The starting design was a 121-residue nanobody modelled against single insulin-like growth factor-binding domain protein-2 from Centruroides.

Target sequence: MIQVTMMRILFFLVYSFLSLSQSKSIDEIVCSCENVSCPPSQSCSFGKTRDICNCCYICAKGPNEECGGIYNYAGTCANGLKCKPHESLKQLPGKCVDK

Starting nanobody: QVQLQESGGGLVQAGGSLRLSCAASGTIFSLLFPGWYRQAPGKEREFVAAILSPRSTEYADSVKGRFTISRDNAKNTVYLQMNSLKPEDTAVYYCAVVDYNYAANGYTRYWGQGTQVTVSS

Modelled complex:
Amino acid sequence: MIQVTMMRILFFLVYSFLSLSQSKSIDEIVCSCENVSCPPSQSCSFGKTRDICNCCYICAKGPNEECGGIYNYAGTCANGLKCKPHESLKQLPGKCVDK
Amino acid sequence: QVQLQESGGGLVQAGGSLRLSCAASGTIFSLLFPGWYRQAPGKEREFVAAILSPRSTEYADSVKGRFTISRDNAKNTVYLQMNSLKPEDTAVYYCAVVDYNYAANGYTRYWGQGTQVTVSS
């Protein structure tokens, strides 16, 4: 009974991973950190923030670096800066500027 | 490196239909937010449509109800079905994706070279 249940769970998980590989490139709700290997910690000139799915730490963005975009994929500006949106295409990243 | 190859543009009469394709190839980590943008001569590039998640799409008001974005994950291809075309839809259409690489803590935005769509009266 337990062995059959484990095998069905494993089969479903494998099947789900194959299906998720189709959907991993697009994500509103289907963020999953289970299979994400975060890189080793690194020195950040402007502090750290979380990535698009909140899985790994990434560096916060400094002056004139890209920020924002759909689901904030370009990241968050450092303290003291704000993300000025792209002039005409809000789907694209803006730039970090002084508050 | 991701390469985007657009196809399906051309000349069509008003009221007609075209289907654009954008095939992604190369070293792909996680393609996010595939979308279509367009630029008519003398105008700024504008948003047309994007897939935000498996169940969520966004369309510009000017194309809603007429255009449908979709993707085939097995082929890493994004489509734009354009129905009820109008002369105002005349533009170069660009596909764009974001390839997100968690191991490098980064992303790269890729654009296609564009495909011309011309809608005659």

Residues are numbered sequentially along each chain. The nanobody's CDR1 and CDR2 loops lay against target Ile52, Ile70 and their neighbors, CDR3 reached Glu66 and Tyr73, and the framework covered Leu89, Gln91 and Leu92. All structures and effects described here are computed predictions, plausible but untested. Each round mutated the reference, the best nanobody up to that point.

## Round 1

The mutation p.Phe33Met replaced a CDR1 ring that rested on target Ile52, Ile70, Tyr71 and Tyr73. The variant was predicted to bind far worse, and no reliable pose emerged. Flexible methionine may have fitted this hydrophobic patch poorly.

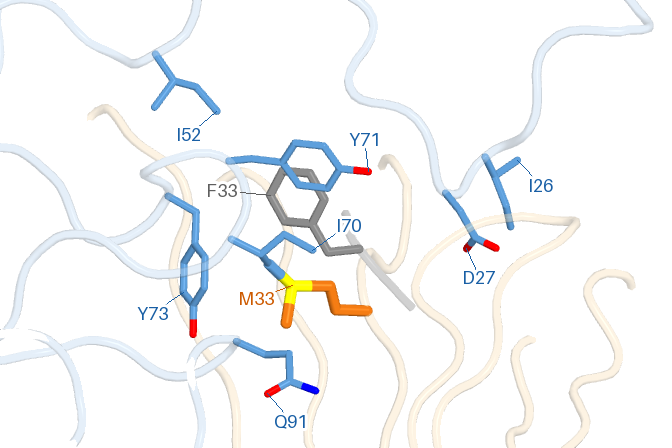
p.Phe33Met near target Ile52, Ile70, Tyr71 and Tyr73, with the old side chain gray, the new one orange and target residues blue. In every panel, a dashed line is a polar contact in that particular model; the description keeps to bonds found in a majority of the models.

## Round 2

In CDR2, p.Pro54Gly and p.Thr57Val replaced a proline that grazed target Asp27 and a threonine without a steady partner. The pair came out far behind in the prediction and could not be placed reliably. Glycine may have loosened the loop, although neither mutation was tested alone.

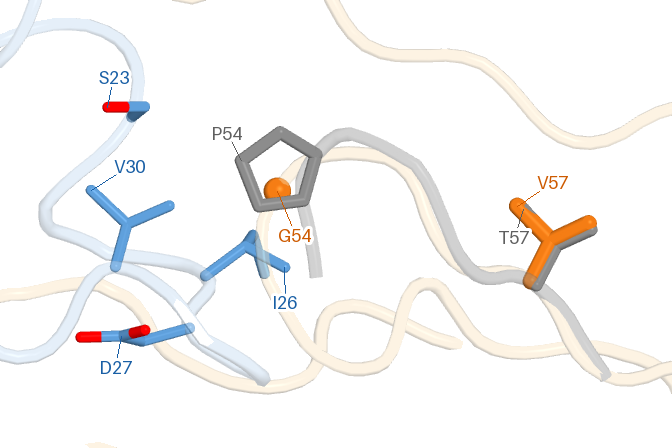
p.Pro54Gly and p.Thr57Val laid onto the earlier pose, near target Asp27 and Val30.

## Round 3

Next, p.Phe33Ile changed the ring on the hydrophobic patch, and p.Ser56Pro a CDR2 serine with no lasting contact. This variant was superior by the score and became the reference.

The pose shifted: Ile33 lay against target Tyr71, and the Pro56 backbone hydrogen-bonded to the same tyrosine. Nanobody Phe47 and Ala50 gained target Ile70, while Arg109 lost its salt bridge to target Glu66. A compact side chain and a stiffer loop may both have helped.

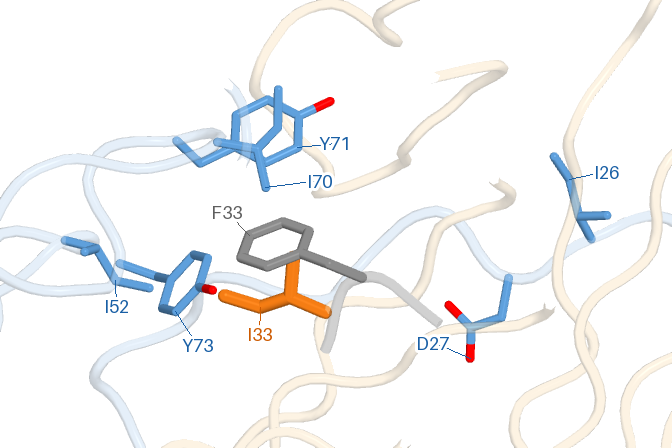
p.Phe33Ile beside target Ile52, Ile70, Tyr71 and Tyr73.

## Round 4

The mutations p.Arg55Trp and p.Pro56Trp altered adjacent CDR2 residues. Both had touched target Tyr71, and Arg55 had also hydrogen-bonded to the backbone of target Ile52. Predicted binding was much worse, with no dependable pose. Two bulky rings probably overfilled the space.

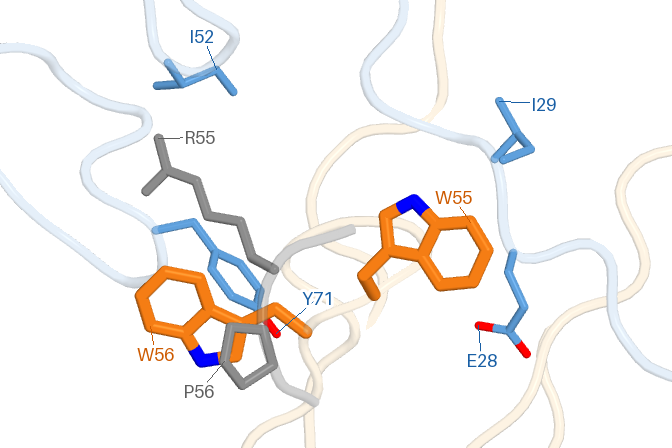
p.Arg55Trp and p.Pro56Trp laid onto the earlier pose, near target Ile52 and Tyr71.

## Round 5

The mutation p.Pro34Met replaced a CDR1 residue with no steady target contact. It came out far ahead in the prediction and was carried forward.

Met34 had no steady contact either, but nanobody Leu32 gained target Cys53, Ile33 gained target Tyr73, and Leu52 gained target Ile52, while a few other contacts lapsed. The benefit was presumably indirect: removing proline restores a backbone NH and may have let its neighbors settle.

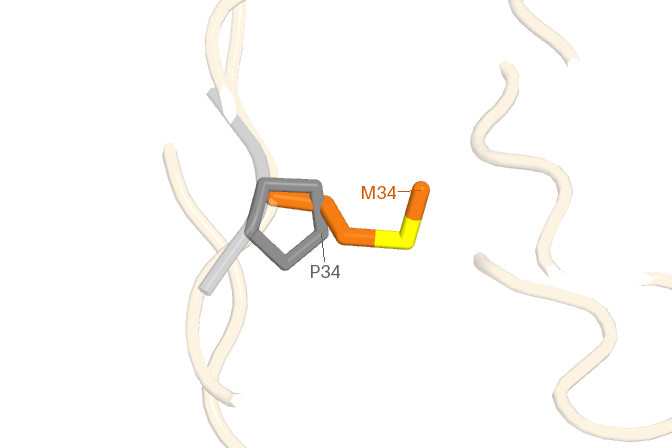
p.Pro34Met, with no target residue close enough to be drawn.

## Round 6

In CDR2, p.Leu52Val shortened a side chain spanning target Val30, Cys31, Ile52 and Tyr71. The variant was far inferior by the score. Valine retained only Tyr71, and neighboring Ser53 lost its backbone hydrogen bond to target Val30. Leucine's reach apparently held this region together.

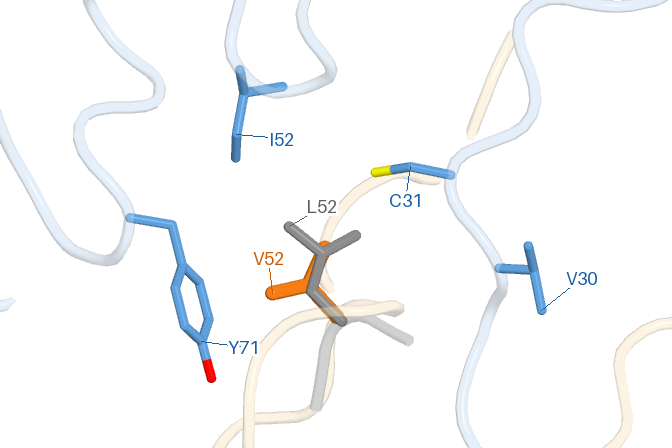
p.Leu52Val among target Val30, Cys31, Ile52 and Tyr71.

## Round 7

Here p.Ile33Trp was combined with p.Tyr102Glu in CDR3. Ile33 had contacted target Ile52, Tyr71 and Tyr73, and Tyr102 had covered target Val36. The pair was predicted to bind much worse, and its placement was uncertain. Crowding by tryptophan, a charge beside valine, or both could have been responsible.

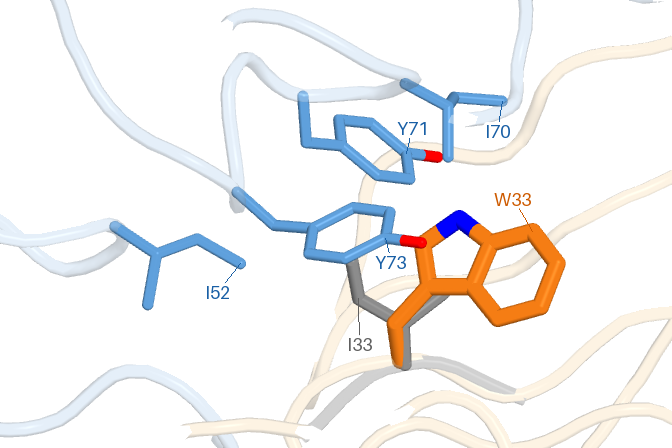
p.Ile33Trp laid onto the earlier pose, near target Ile52, Tyr71 and Tyr73.

## Round 8

The mutations p.Ser53Gly and p.Tyr107Gly removed two side chains. Ser53 had hydrogen-bonded to the backbone of target Glu28, Val30 and Cys31; Tyr107 had bonded to target Glu66 and leaned on Tyr73 and Ala74. The variant fell far behind in the prediction, lacking a credible pose. Glycine probably weakened one or both anchors.

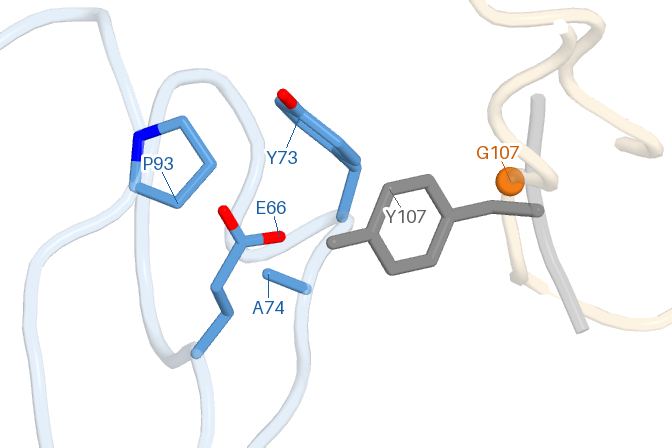
p.Tyr107Gly near target Glu66, Tyr73 and Ala74.

## Round 9

In CDR3, p.Arg109Gly removed a side chain that hydrogen-bonded to target Tyr73 and lay against Leu92. By the score it was greatly inferior, and no trustworthy pose was found. Glycine may have left a gap or made the backbone too mobile.

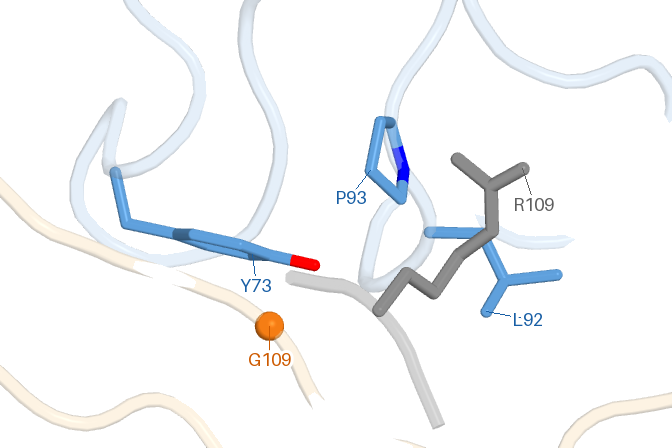
p.Arg109Gly near target Tyr73, Leu92 and Pro93.

## Round 10

The pair p.Ile33Arg and p.Arg55Gly changed two residues touching target Tyr71, the first also touching Ile52 and Tyr73. Binding was predicted to be far worse, with the pose unresolved. Burying a charge in the hydrophobic patch was a plausible cause, though glycine may have contributed.

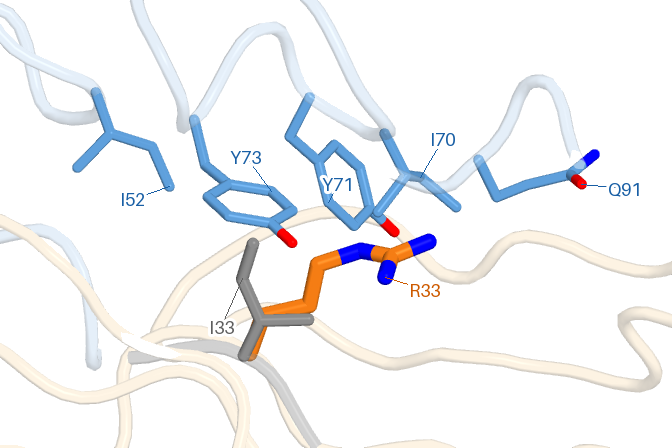
p.Ile33Arg laid onto the earlier pose, near target Ile52, Ile70, Tyr71 and Tyr73.

## Round 11

The mutation p.Ser53Phe replaced the serine bonded to the backbone of target Glu28, Val30 and Cys31. It came out far behind in the prediction. Phenylalanine only brushed Val30 and Cys31, the hydrogen bonds disappeared, and nanobody Ala50 and Arg55 lost contacts with target Tyr71. The ring likely prevented the two backbones from meeting.

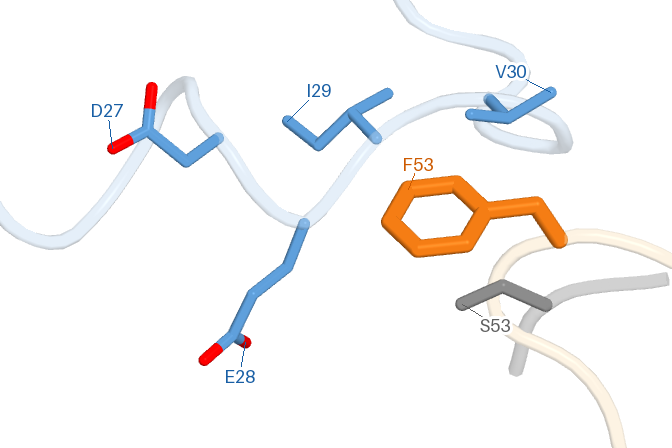
p.Ser53Phe beside target Glu28, Ile29 and Val30.

## Round 12

In CDR3, p.Tyr102Leu and p.Tyr107Met replaced the rings on target Val36 and on target Glu66, Tyr73 and Ala74, respectively. The result was far inferior by the score and had no reliable pose. Neither replacement offered a flat ring or a hydroxyl, suggesting that hydrophobicity alone was insufficient at one or both sites.

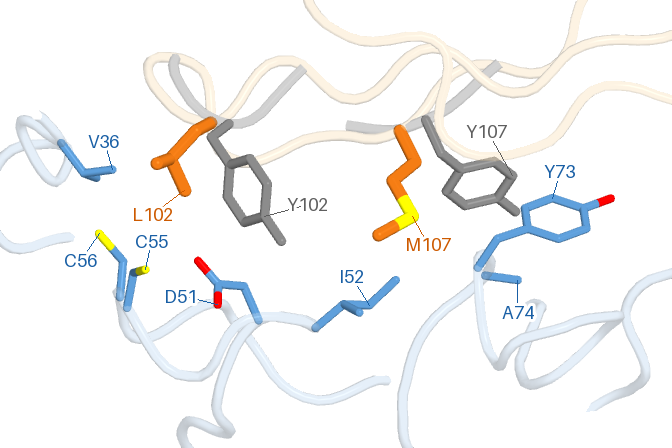
p.Tyr102Leu and p.Tyr107Met near target Val36, Tyr73 and Ala74.

## Round 13

The mutations p.Thr57Val and p.Arg109Leu changed a threonine that grazed target Tyr71 and the arginine contacting target Tyr73 and Leu92. The variant was predicted to bind better and became the reference.

Both new residues touched the same partners only lightly, while nanobody Ile33 gained target Ile70. The arginine's hydrogen bond was therefore dispensable here, but the contacts did not clearly explain the gain or assign it to either mutation.

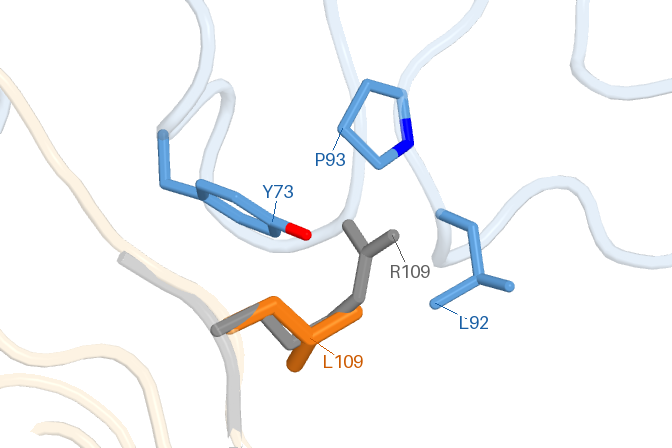
p.Arg109Leu near target Tyr73, Leu92 and Pro93.

## Round 14

Next, p.Arg55Val replaced the arginine contacting target Tyr71 and the Ile52 backbone, and p.Asn105Ala a CDR3 residue on target Ile58. The variant was about level by the score, so the reference stood.

Val55 merely brushed target Val30, while Ala105 kept Ile58. Nanobody Tyr102 gained target Asp51, and Ala103 formed a backbone hydrogen bond with target Ser37. These gains may have offset the arginine's lost contacts.

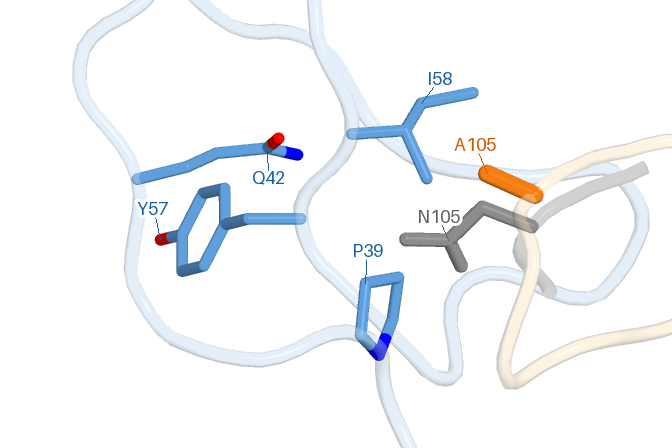
p.Asn105Ala near target Pro39, Gln42 and Ile58.

## Round 15

The pair p.Ala50Ile and p.Tyr107Glu altered a CDR2 residue whose backbone bonded to target Tyr71, and the tyrosine bonded to target Glu66. Predicted binding was far worse, and the complex could not be modelled with confidence. Glutamate may have repelled Glu66, and isoleucine may have crowded the interface.

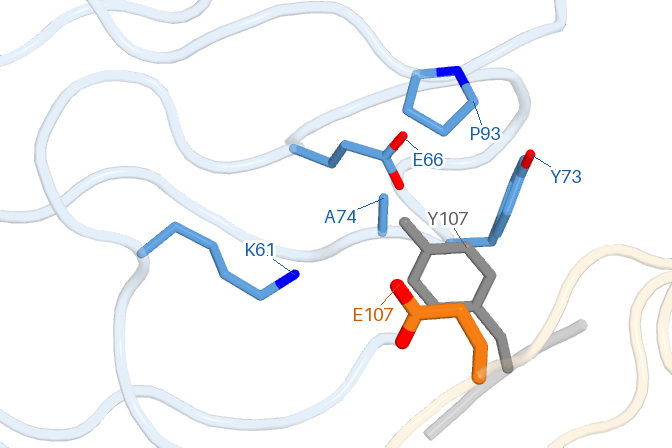
p.Tyr107Glu near target Glu66, Tyr73 and Ala74.

## Round 16

The mutation p.Ile33Phe restored the original ring at a position contacting target Ile52, Ile70, Tyr71 and Tyr73, while p.Pro56Asn replaced the proline bonded to Tyr71. The pair came out far behind in the prediction.

Asn56 kept the backbone bond, but Phe33 missed target Ile52, and nanobody Leu32 and Leu52 lost target Cys53 and Cys31, respectively. A bulkier side chain, a looser loop or both probably disturbed the fit.

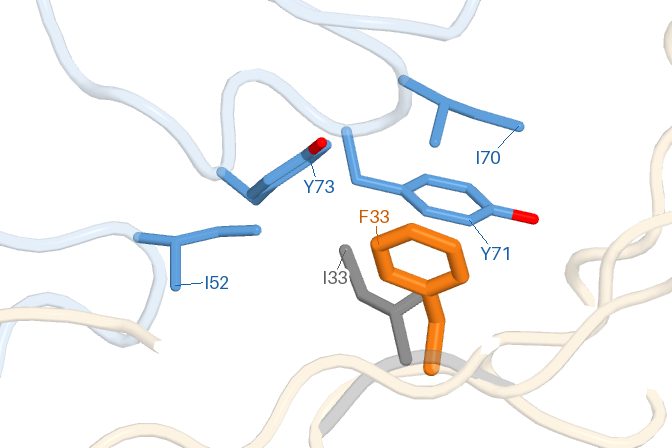
p.Ile33Phe beside target Ile52, Ile70, Tyr71 and Tyr73.

## What the predictions favored

The best design, from round 13, carried p.Phe33Ile, p.Pro34Met, p.Ser56Pro, p.Thr57Val and p.Arg109Leu. It was predicted to bind far better than the start, with a confidently modelled interface.

Final nanobody: QVQLQESGGGLVQAGGSLRLSCAASGTIFSLLIMGWYRQAPGKEREFVAAILSPRPVEYADSVKGRFTISRDNAKNTVYLQMNSLKPEDTAVYYCAVVDYNYAANGYTLYWGQGTQVTVSS

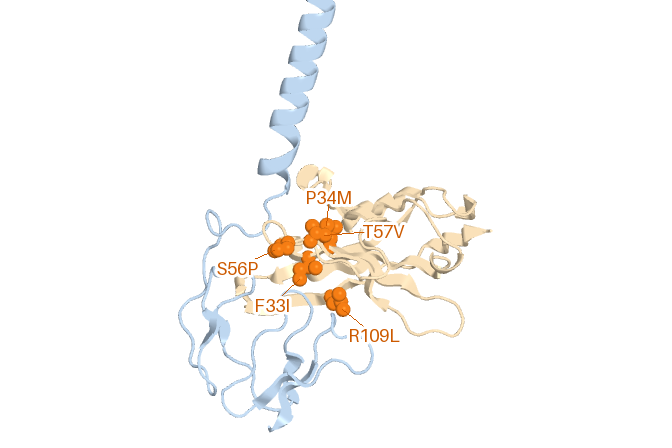
The final complex, with the target pale blue, the nanobody pale orange and side chains differing from the start as orange spheres.

The predictions favored close hydrophobic packing around target Ile52, Ile70, Tyr71 and Tyr73, supplied by compact Ile33 and the longer reach of Leu52. They also favored small, polar Ser53 against the backbone of target Glu28, Val30 and Cys31, supported by prolines at 54 and 56, and methionine over proline at 34. In CDR3, Tyr107 linked target Glu66 to Tyr73 and Tyr102 covered target Val36, although neither was mutated alone. Framework Tyr37, Arg45, Phe47 and Trp111 covered the target surface at Leu89, Gln91 and Leu92.

Positions 55, 105 and 109 accepted some smaller, nonpolar side chains in paired mutations. The clearest changes to avoid were methionine at 33, valine at 52, phenylalanine at 53 and glycine at 109. Paired mutations also argued against tryptophan or charge at 33, bulky rings at 55 and 56, and an acidic residue facing target Glu66.